# Swapping antibody residues against a Methylococcales prophage protein

The target is a prophage protein from Methylococcales, possibly a single domain of it: MNKKPCAHEYLAATEFGQVVICKECGRVSLHLQDMSLQFSVESFIGVANTLNEAAGKIMATAQRKPTPPSLKIVKH

The starting antibody Fv, numbered sequentially along each chain: VH: EVQLQESGAELVRPGTSVKMSCKAAGYTFTNDFMGWVKQRPGHGLEWIGDIFLASGRVNYNEKFKGKATLTADTSSSTAYMQLSSLTSEDSALYYCARSQKESGPNFAYWGQGTLVTVSA VL: DIVMTQSPASLSASVGETVTITCRASENIDFFLTWYQQKQGKSPQLLVYNADNLEEGVPSRFSGSGSGTQFSLKINSLQPEDFGSYYCQHRYTLPMTFGTGTKLEIK

Co-folded model of the target and the binder:
């Protein structure tokens, strides 16, 4: 039973998931294939920051992977 | 305006393969789904699968794994579906359909359909 | 797979009437319910996404509602161009599935 209609508008949609917001109440839904998580806007931003920090560390590790030392003489 | 042009009707024999195309005219995109839907009388609409054009990542309906193969060429804005080992059950109208950002993964644009007739 | 069941399977109505078509999901799909219209001999067209959002260009006489497992599409003041078939569809889990369809006929 819904007392107030909630228009769920897309904030993002990719092959990894969907993010919608109810414009009326501000509840954010993150849908990942077979599960849906709901957040306040503040909590969603917090989760996004956590994920971004983790992604940054993963990408920095990939960039810091040592270039294999050359085992042969390389032309100048 | 986005328009999807599907390849022409196919009359084919059982046991063969067919490859159909779906070209997105007038708009190039990378962050959208292109899906394929089967329609025939008595069976309604069936989702075959979709491909995310930016990555080439494909989702298949398990029912159509091994039957359908989805590919895309983003440089030509064309998606393809190949159906293999054709039987009379594959005779149907096949739509391509495309999402757009504002409505998420929902199919906002549809091609005109490719009729496949498998002559038994 | 989530089974989408529409009722009625067919419906006759006159221009100017108001009709309601229902769609039931066999499992919870939250609000991830889409409505398509298919006019005779034409491709499907997106009407409503996320249960109650009208696609751009869709007349305001269409409205969607519902959540969980029960959904409705209401058409106020039917026009001649509204006759055809209507399908609900979900993309809550894969595979996405379509409803069984509702054919809306004149008279």
């Amino acid at each position: 039973m819904n007392k107030k209609p909630c228009a769920h508008e897309y904030l993002a949609a990719t092959e990894f998931g969907q993010v919608v917001i109810c414009k009326e109440c501000g509840r954010v839904s993150l849908h990942l294939q077979d599960m849906s998580l709901q957040f306040s806007v503040e909590s969603f931003i917090g989760v996004a920051n956590t994920l971004n920090e983790a992604a940054g560390k993963i990408m920095a590790t990939a960039q810091r992977k040592p270039t294999p030392p050359s085992l042969k003489i390389v032309k100048h | 305006e986005v328009q999807l042009q599907e390849s022409g009707a196919e009359l084919v024999r059982p046991g063969t393969s067919v490859k159909m195309s779906c070209k997105a005219a007038g708009y190039t995109f990378t962050n959208d789904f292109m899906g394929w839907v089967k329609q025939r009388p008595g069976h309604g609409l069936e989702w075959i699968g979709d491909i995310f054009l930016a990555s080439g990542r494909v989702n298949y309906n398990e029912k159509f794994k091994g039957k359908a193969t989805l590919t895309a060429d983003t440089s030509s804005s064309t998606a393809y579906m190949q159906l293999s080992s054709l039987t009379s059950e594959d005779s149907a109208l096949y739509y391509c359909a495309r999402s757009q950002k504002e409505s998420g993964p929902n199919f906002a644009y549809w091609g005109q359909g490719t009729l496949v007739t498998v002559s038994a | 797979d989530i089974v989408m069941t529409q009722s009625p399977a067919s419906l006759s109505a006159s221009v100017g009437e108001t009709v309601t078509i229902t769609c039931r999901a066999s499992e919870n799909i939250d609000f991830f319910l889409t409505w398509y219209q298919q006019k005779q001999g034409k491709s499907p067209q997106l009407l409503v996404y996320n249960a109650d959002n009208l696609e751009e260009g869709v007349p305001s006489r269409f409205s969607g509602s519902g959540s969980g497992t029960q959904f409705s599409l209401k058409i106020n003041s039917l026009q001649p161009e509204d006759f055809g078939s209507y399908y609900c569809q979900h993309r809550y889990t894969l595979p996405m599935t379509f409803g069984t369809g509702t054919k809306l006929e004149i008279k």

Every structure and binding effect described here comes from prediction, not measurement.

## Round 1: light N to E at position 50

With glutamate at this CDR-L2 position, predicted binding is far weaker. Light N50 packs against target H8 and Y10, hydrogen bonding to the H8 backbone and to Y10. The variant has no reliable pose, but glutamate is longer, charged and lacks the amide's hydrogen bond donor, so it probably fits poorly.

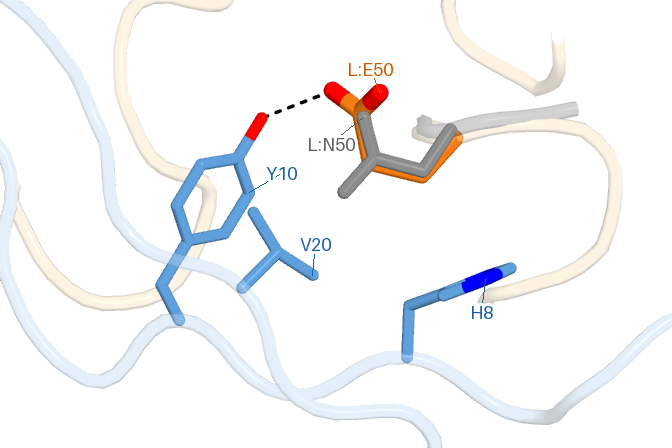
Light N to E at position 50 beside target H8, Y10 and V20, with the old side chain gray, the new orange and the target blue. Dashes in these pictures mark polar contacts in a single prediction; only those that persist from model to model count as bonds in the text.

## Round 2: heavy E to S at position 102, light F to L at position 31

This pair ranks worse than the incumbent. Heavy E102 in CDR-H3 only grazes target Y10, while light F31 in CDR-L1 packs on target H8 and V20. Losing that ring is a plausible cause, though two swaps and an uncertain pose leave the question open.

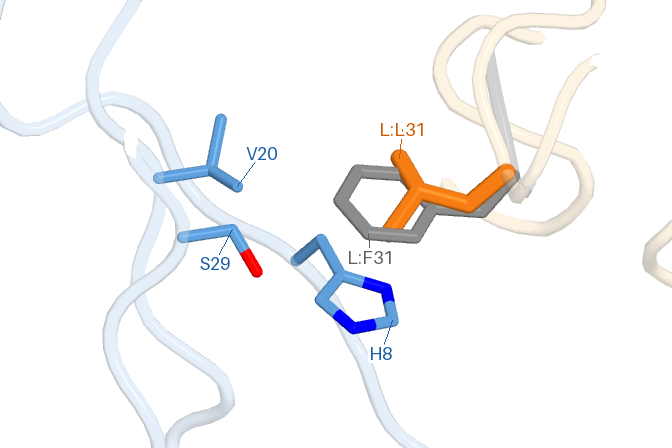
Light F to L at position 31, overlaid on the earlier pose, near target H8, V20 and S29.

## Round 3: heavy K to V at position 101, light T to I at position 93

The variant is expected to be a far weaker binder and cannot be placed with confidence. Heavy K101 in CDR-H3 brushes target Y10, and light T93 in CDR-L3 rests against target D34. Isoleucine would offer that acid no hydroxyl, but either swap could be responsible.

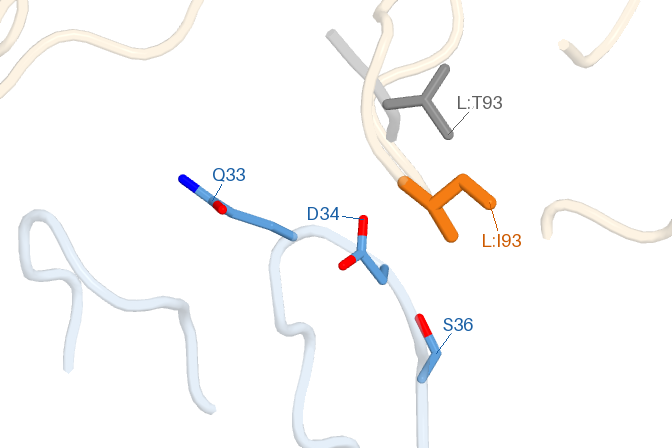
Light T to I at position 93, with target Q33, D34 and S36.

## Round 4: light D to Y at position 30, light F to W at position 31

Together, these CDR-L1 swaps are predicted to bind far worse. In the incumbent, light D30 skims target S36 and light F31 lies against target H8 and V20. Two larger side chains may crowd the loop, although there is no dependable pose to check.

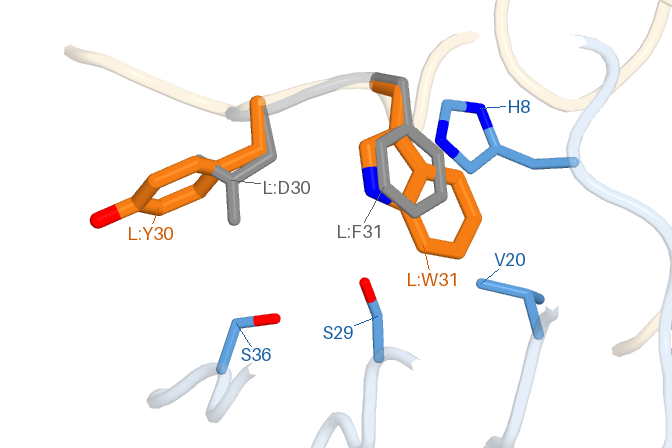
Light D to Y at position 30 and F to W at position 31, overlaid on the earlier pose, with target H8, V20, S29 and S36.

## Round 5: heavy R to Q at position 57, heavy S to Y at position 103

The combination ranks far worse, and its placement is uncertain. Heavy R57 in CDR-H2 packs on target E15 and F16, whereas heavy S103 in CDR-H3 hardly reaches target Y10. Losing positive charge beside E15 could hurt, as could the added bulk of tyrosine.

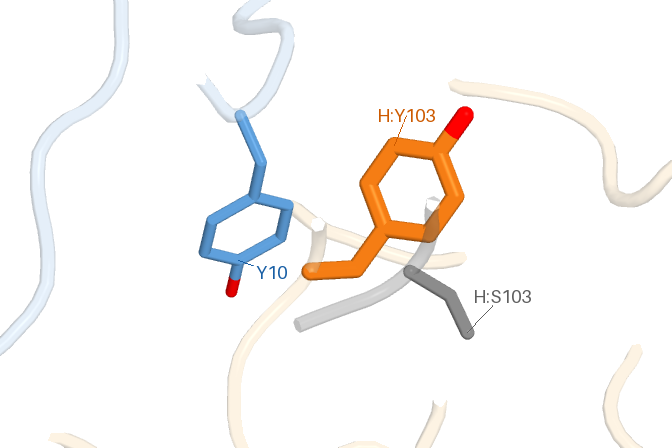
Heavy S to Y at position 103, overlaid on the earlier pose, near target Y10.

## Round 6: light F to L at position 31, light N to K at position 50

Predicted binding is far weaker for this pair. The swaps replace two partners of target H8 at once, and no trustworthy pose emerges. Their effects cannot be separated, but together with round 1 this suggests that long, charged side chains suit light position 50 poorly.

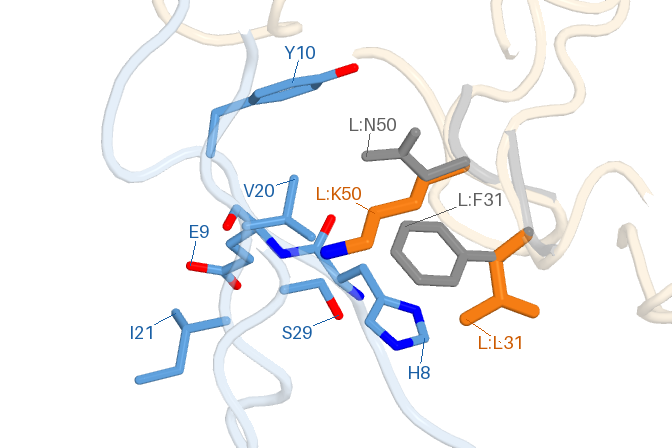
Light F to L at position 31 and N to K at position 50, overlaid on the earlier pose, with target H8, E9, Y10, V20, I21 and S29.

## Round 7: light Y to F at position 49

This framework swap ranks about the same as the incumbent and is not kept. Phenylalanine packs on target Y10 just as tyrosine does, so the hydroxyl appears dispensable.

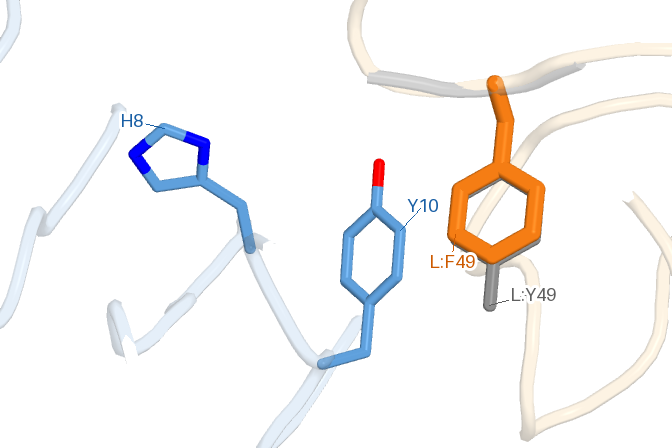
Light Y to F at position 49, with target H8 and Y10.

## Round 8: heavy F to Y at position 52, light Y to F at position 49

Predicted binding hardly changes. Heavy position 52 in CDR-H2 packs on target T14 and E15 with either ring, and light F49 again meets target Y10. The extra heavy-chain hydroxyl finds no hydrogen bond partner on the target.

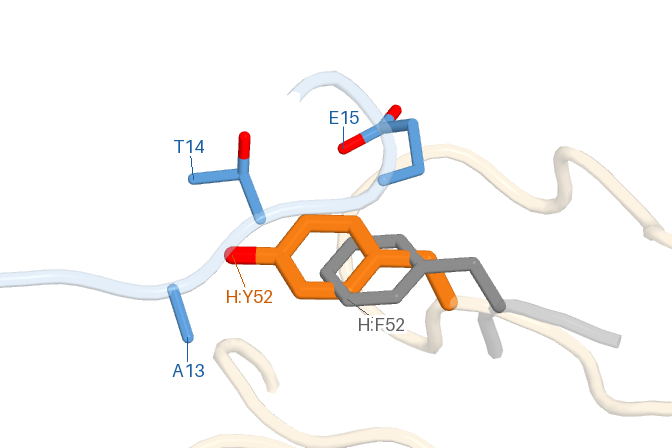
Heavy F to Y at position 52, with target A13, T14 and E15.

## Round 9: light Y to H at position 49

With histidine, the design is expected to bind about as well as the incumbent. The smaller ring still packs on target Y10, suggesting that various flat side chains serve here. The light R91 backbone also gains a hydrogen bond to target Q18, without evident benefit.

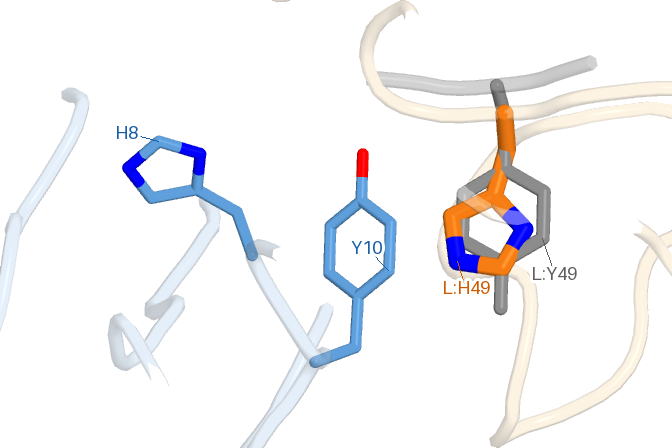
Light Y to H at position 49, with target H8 and Y10.

## Round 10: heavy P to I at position 105, light Y to I at position 92

The double swap is predicted to bind far worse, with no convincing pose. Heavy P105 in CDR-H3 packs on target Y10 and Q18. Light Y92 in CDR-L3 packs on target H31 and hydrogen bonds to it through the backbone. Removing proline may loosen one loop, and a branched side chain may disturb the other.

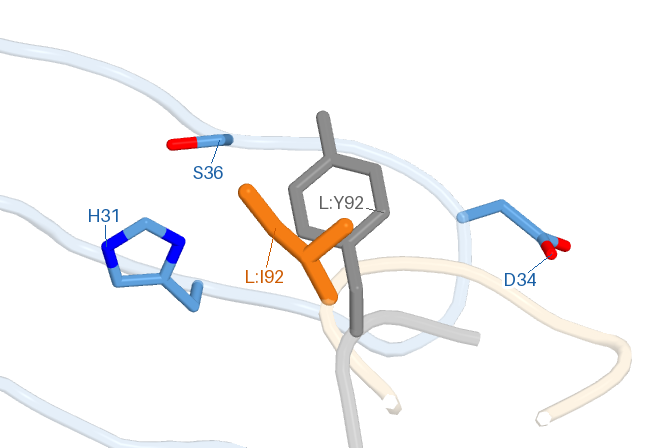
Light Y to I at position 92, with target H31, D34 and S36.

## Round 11: heavy S to D at position 55, light N to Y at position 50

This variant ranks far worse, and its pose is unresolved. Heavy S55 in CDR-H2 hydrogen bonds to target E15, which would likely repel an aspartate. Tyrosine also replaces the compact amide that light N50 presents to target H8 and Y10, so either swap could account for the drop.

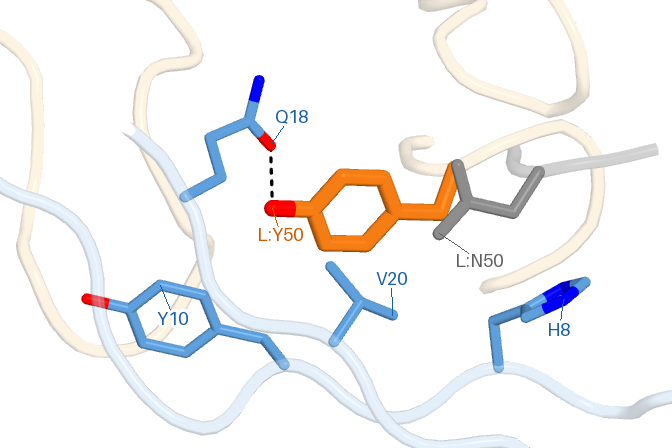
Light N to Y at position 50, with target H8, Y10, Q18 and V20.

## Round 12: light D to N at position 52

The swap is predicted to bind better, making this the new incumbent. Light D52 in CDR-L2 only brushes target C6, A7 and H8, but asparagine hydrogen bonds to the C6 backbone. Its amide can donate to a carbonyl as aspartate cannot, which likely explains the gain. Light N50 stops packing on H8 but keeps its hydrogen bonds.

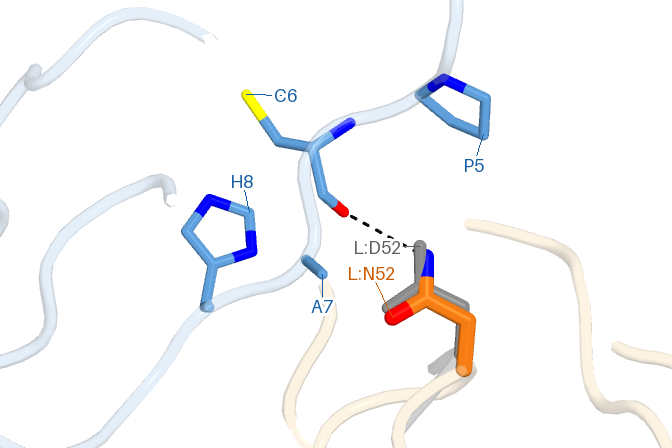
Light D to N at position 52, with target P5, C6, A7 and H8.

## Round 13: light F to L at position 31

On its own, this swap is expected to make a weaker binder than the new incumbent. Leucine keeps contact with target H8 but loses V20, suggesting that phenylalanine's reach matters. The light R91 backbone bond to target Q18 reappears without making up the difference.

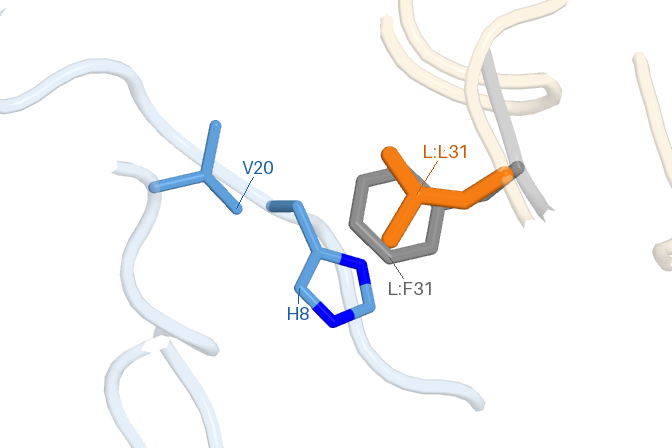
Light F to L at position 31, with target H8 and V20.

## Round 14: heavy K to E at position 101, heavy E to K at position 102

Predicted binding is stronger with these CDR-H3 charges exchanged, and both swaps are kept. Each position only grazes target Y10, before and after. Light R91 gains its backbone bond to target Q18, but that also appears in variants that do not improve, so the contacts leave this result unexplained.

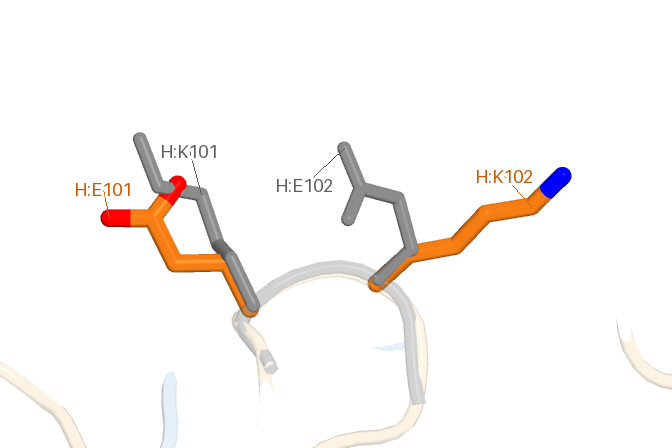
Heavy K to E at position 101 and E to K at position 102, with no target residue close enough to draw.

## Round 15: heavy S to V at position 103, light L to Y at position 94

The pair ranks better and joins the incumbent. Heavy V103 stays as marginal to target Y10 as serine was. In CDR-L3, light Y94 packs on target Q33, which leucine scarcely reached, and light T93 gains a hydrogen bond to target D34. That closer fit may be the reason, but neither swap is tried alone.

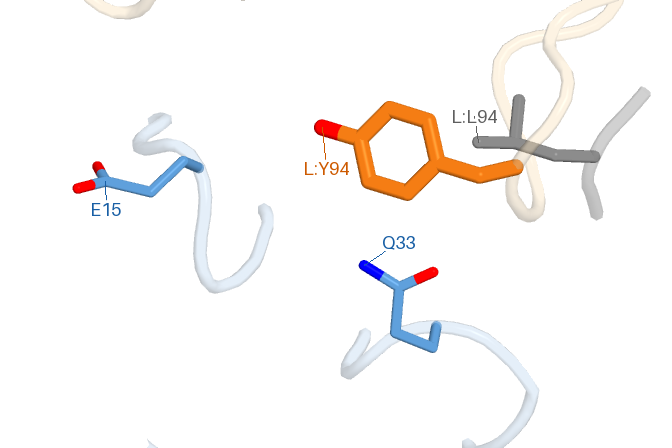
Light L to Y at position 94, with target E15 and Q33.

## Round 16: heavy R to K at position 57, light Y to D at position 92

This combination is expected to be a far weaker binder. Heavy K57 keeps target E15 but loses F16. Light D92 adds a hydrogen bond to target H31 but no longer packs on D34, as the incumbent's tyrosine does. Elsewhere, light T93 loses its bond to D34 and heavy F33 leaves target A13, while light N50 regains packing on H8. Repulsion between the aspartates and the loss of arginine's flat group are both plausible causes.

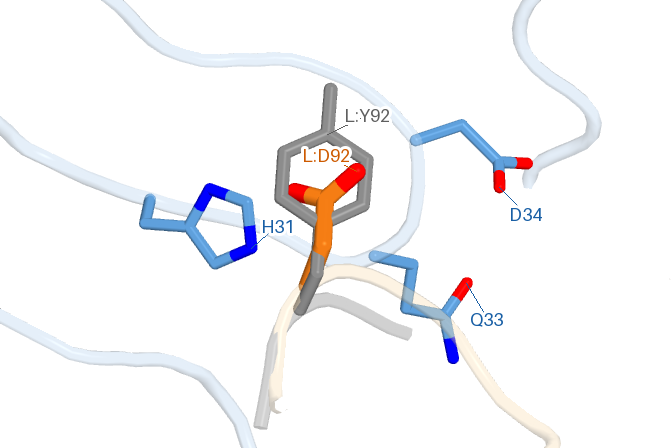
Light Y to D at position 92, with target H31, Q33 and D34.

## Round 17: light Y to H at position 92

The variant ranks level with the incumbent, which stays. Histidine preserves the packing and backbone bond to target H31 while giving up D34. That lost packing seems cheap, so it is unlikely to explain round 16 alone.

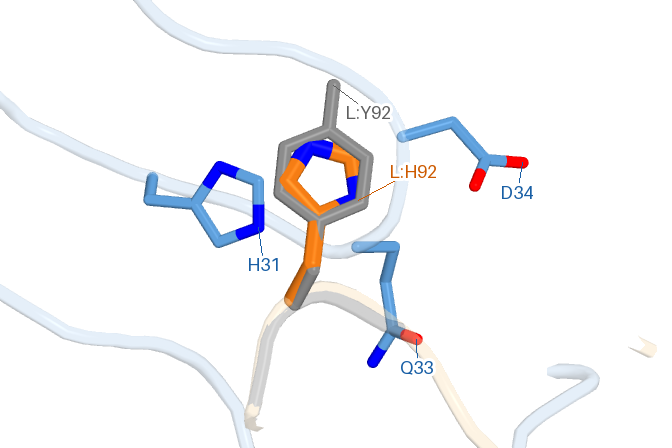
Light Y to H at position 92, with target H31, Q33 and D34.

## The final design

The best design combines the swaps from rounds 12, 14 and 15: VH: EVQLQESGAELVRPGTSVKMSCKAAGYTFTNDFMGWVKQRPGHGLEWIGDIFLASGRVNYNEKFKGKATLTADTSSSTAYMQLSSLTSEDSALYYCARSQEKVGPNFAYWGQGTLVTVSA VL: DIVMTQSPASLSASVGETVTITCRASENIDFFLTWYQQKQGKSPQLLVYNANNLEEGVPSRFSGSGSGTQFSLKINSLQPEDFGSYYCQHRYTYPMTFGTGTKLEIK

It is predicted to bind far better than the start, with a confidently modelled interface.

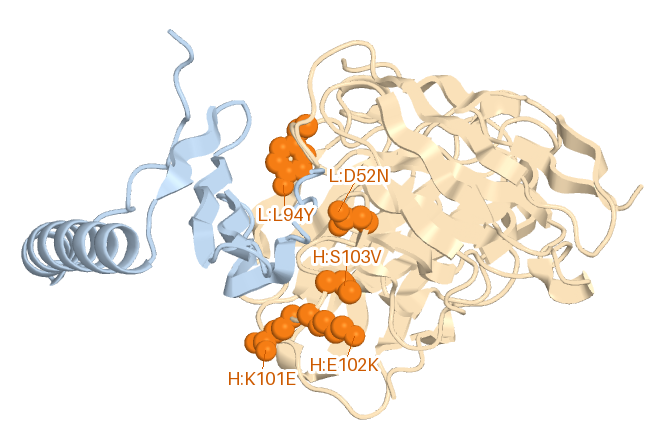
The final complex, with the target pale blue, the binder pale orange and the changed side chains as orange spheres.

## What this target wants

Around target C6, H8 and Y10, the predictions favor small amides. Asparagines at light positions 50, 52 and 53 all hydrogen bond to the target backbone, and heavy N106 bonds to Y10.

They also favor rings for packing. Phenylalanine at light position 31 spans target H8 and V20, while light F32 and heavy P105 meet Q18. There is more latitude at light position 49 (Y, F or H), light position 92 (Y or H) and heavy position 52 (F or Y).

At target E15, the preferred design keeps heavy F33 for packing, S55 for a hydrogen bond and R57, which also reaches F16. At target Q33 and D34, it uses light T93's hydroxyl and Y94's ring. Heavy E101, K102 and V103 arrive with predicted gains despite little target contact.

The predictions argue against leucine at light position 31 and against long or bulky replacements for light N50. On evidence from paired swaps only, they also discourage enlarging light positions 30 and 31, replacing heavy R57 or P105, and placing acids beside target E15 or D34.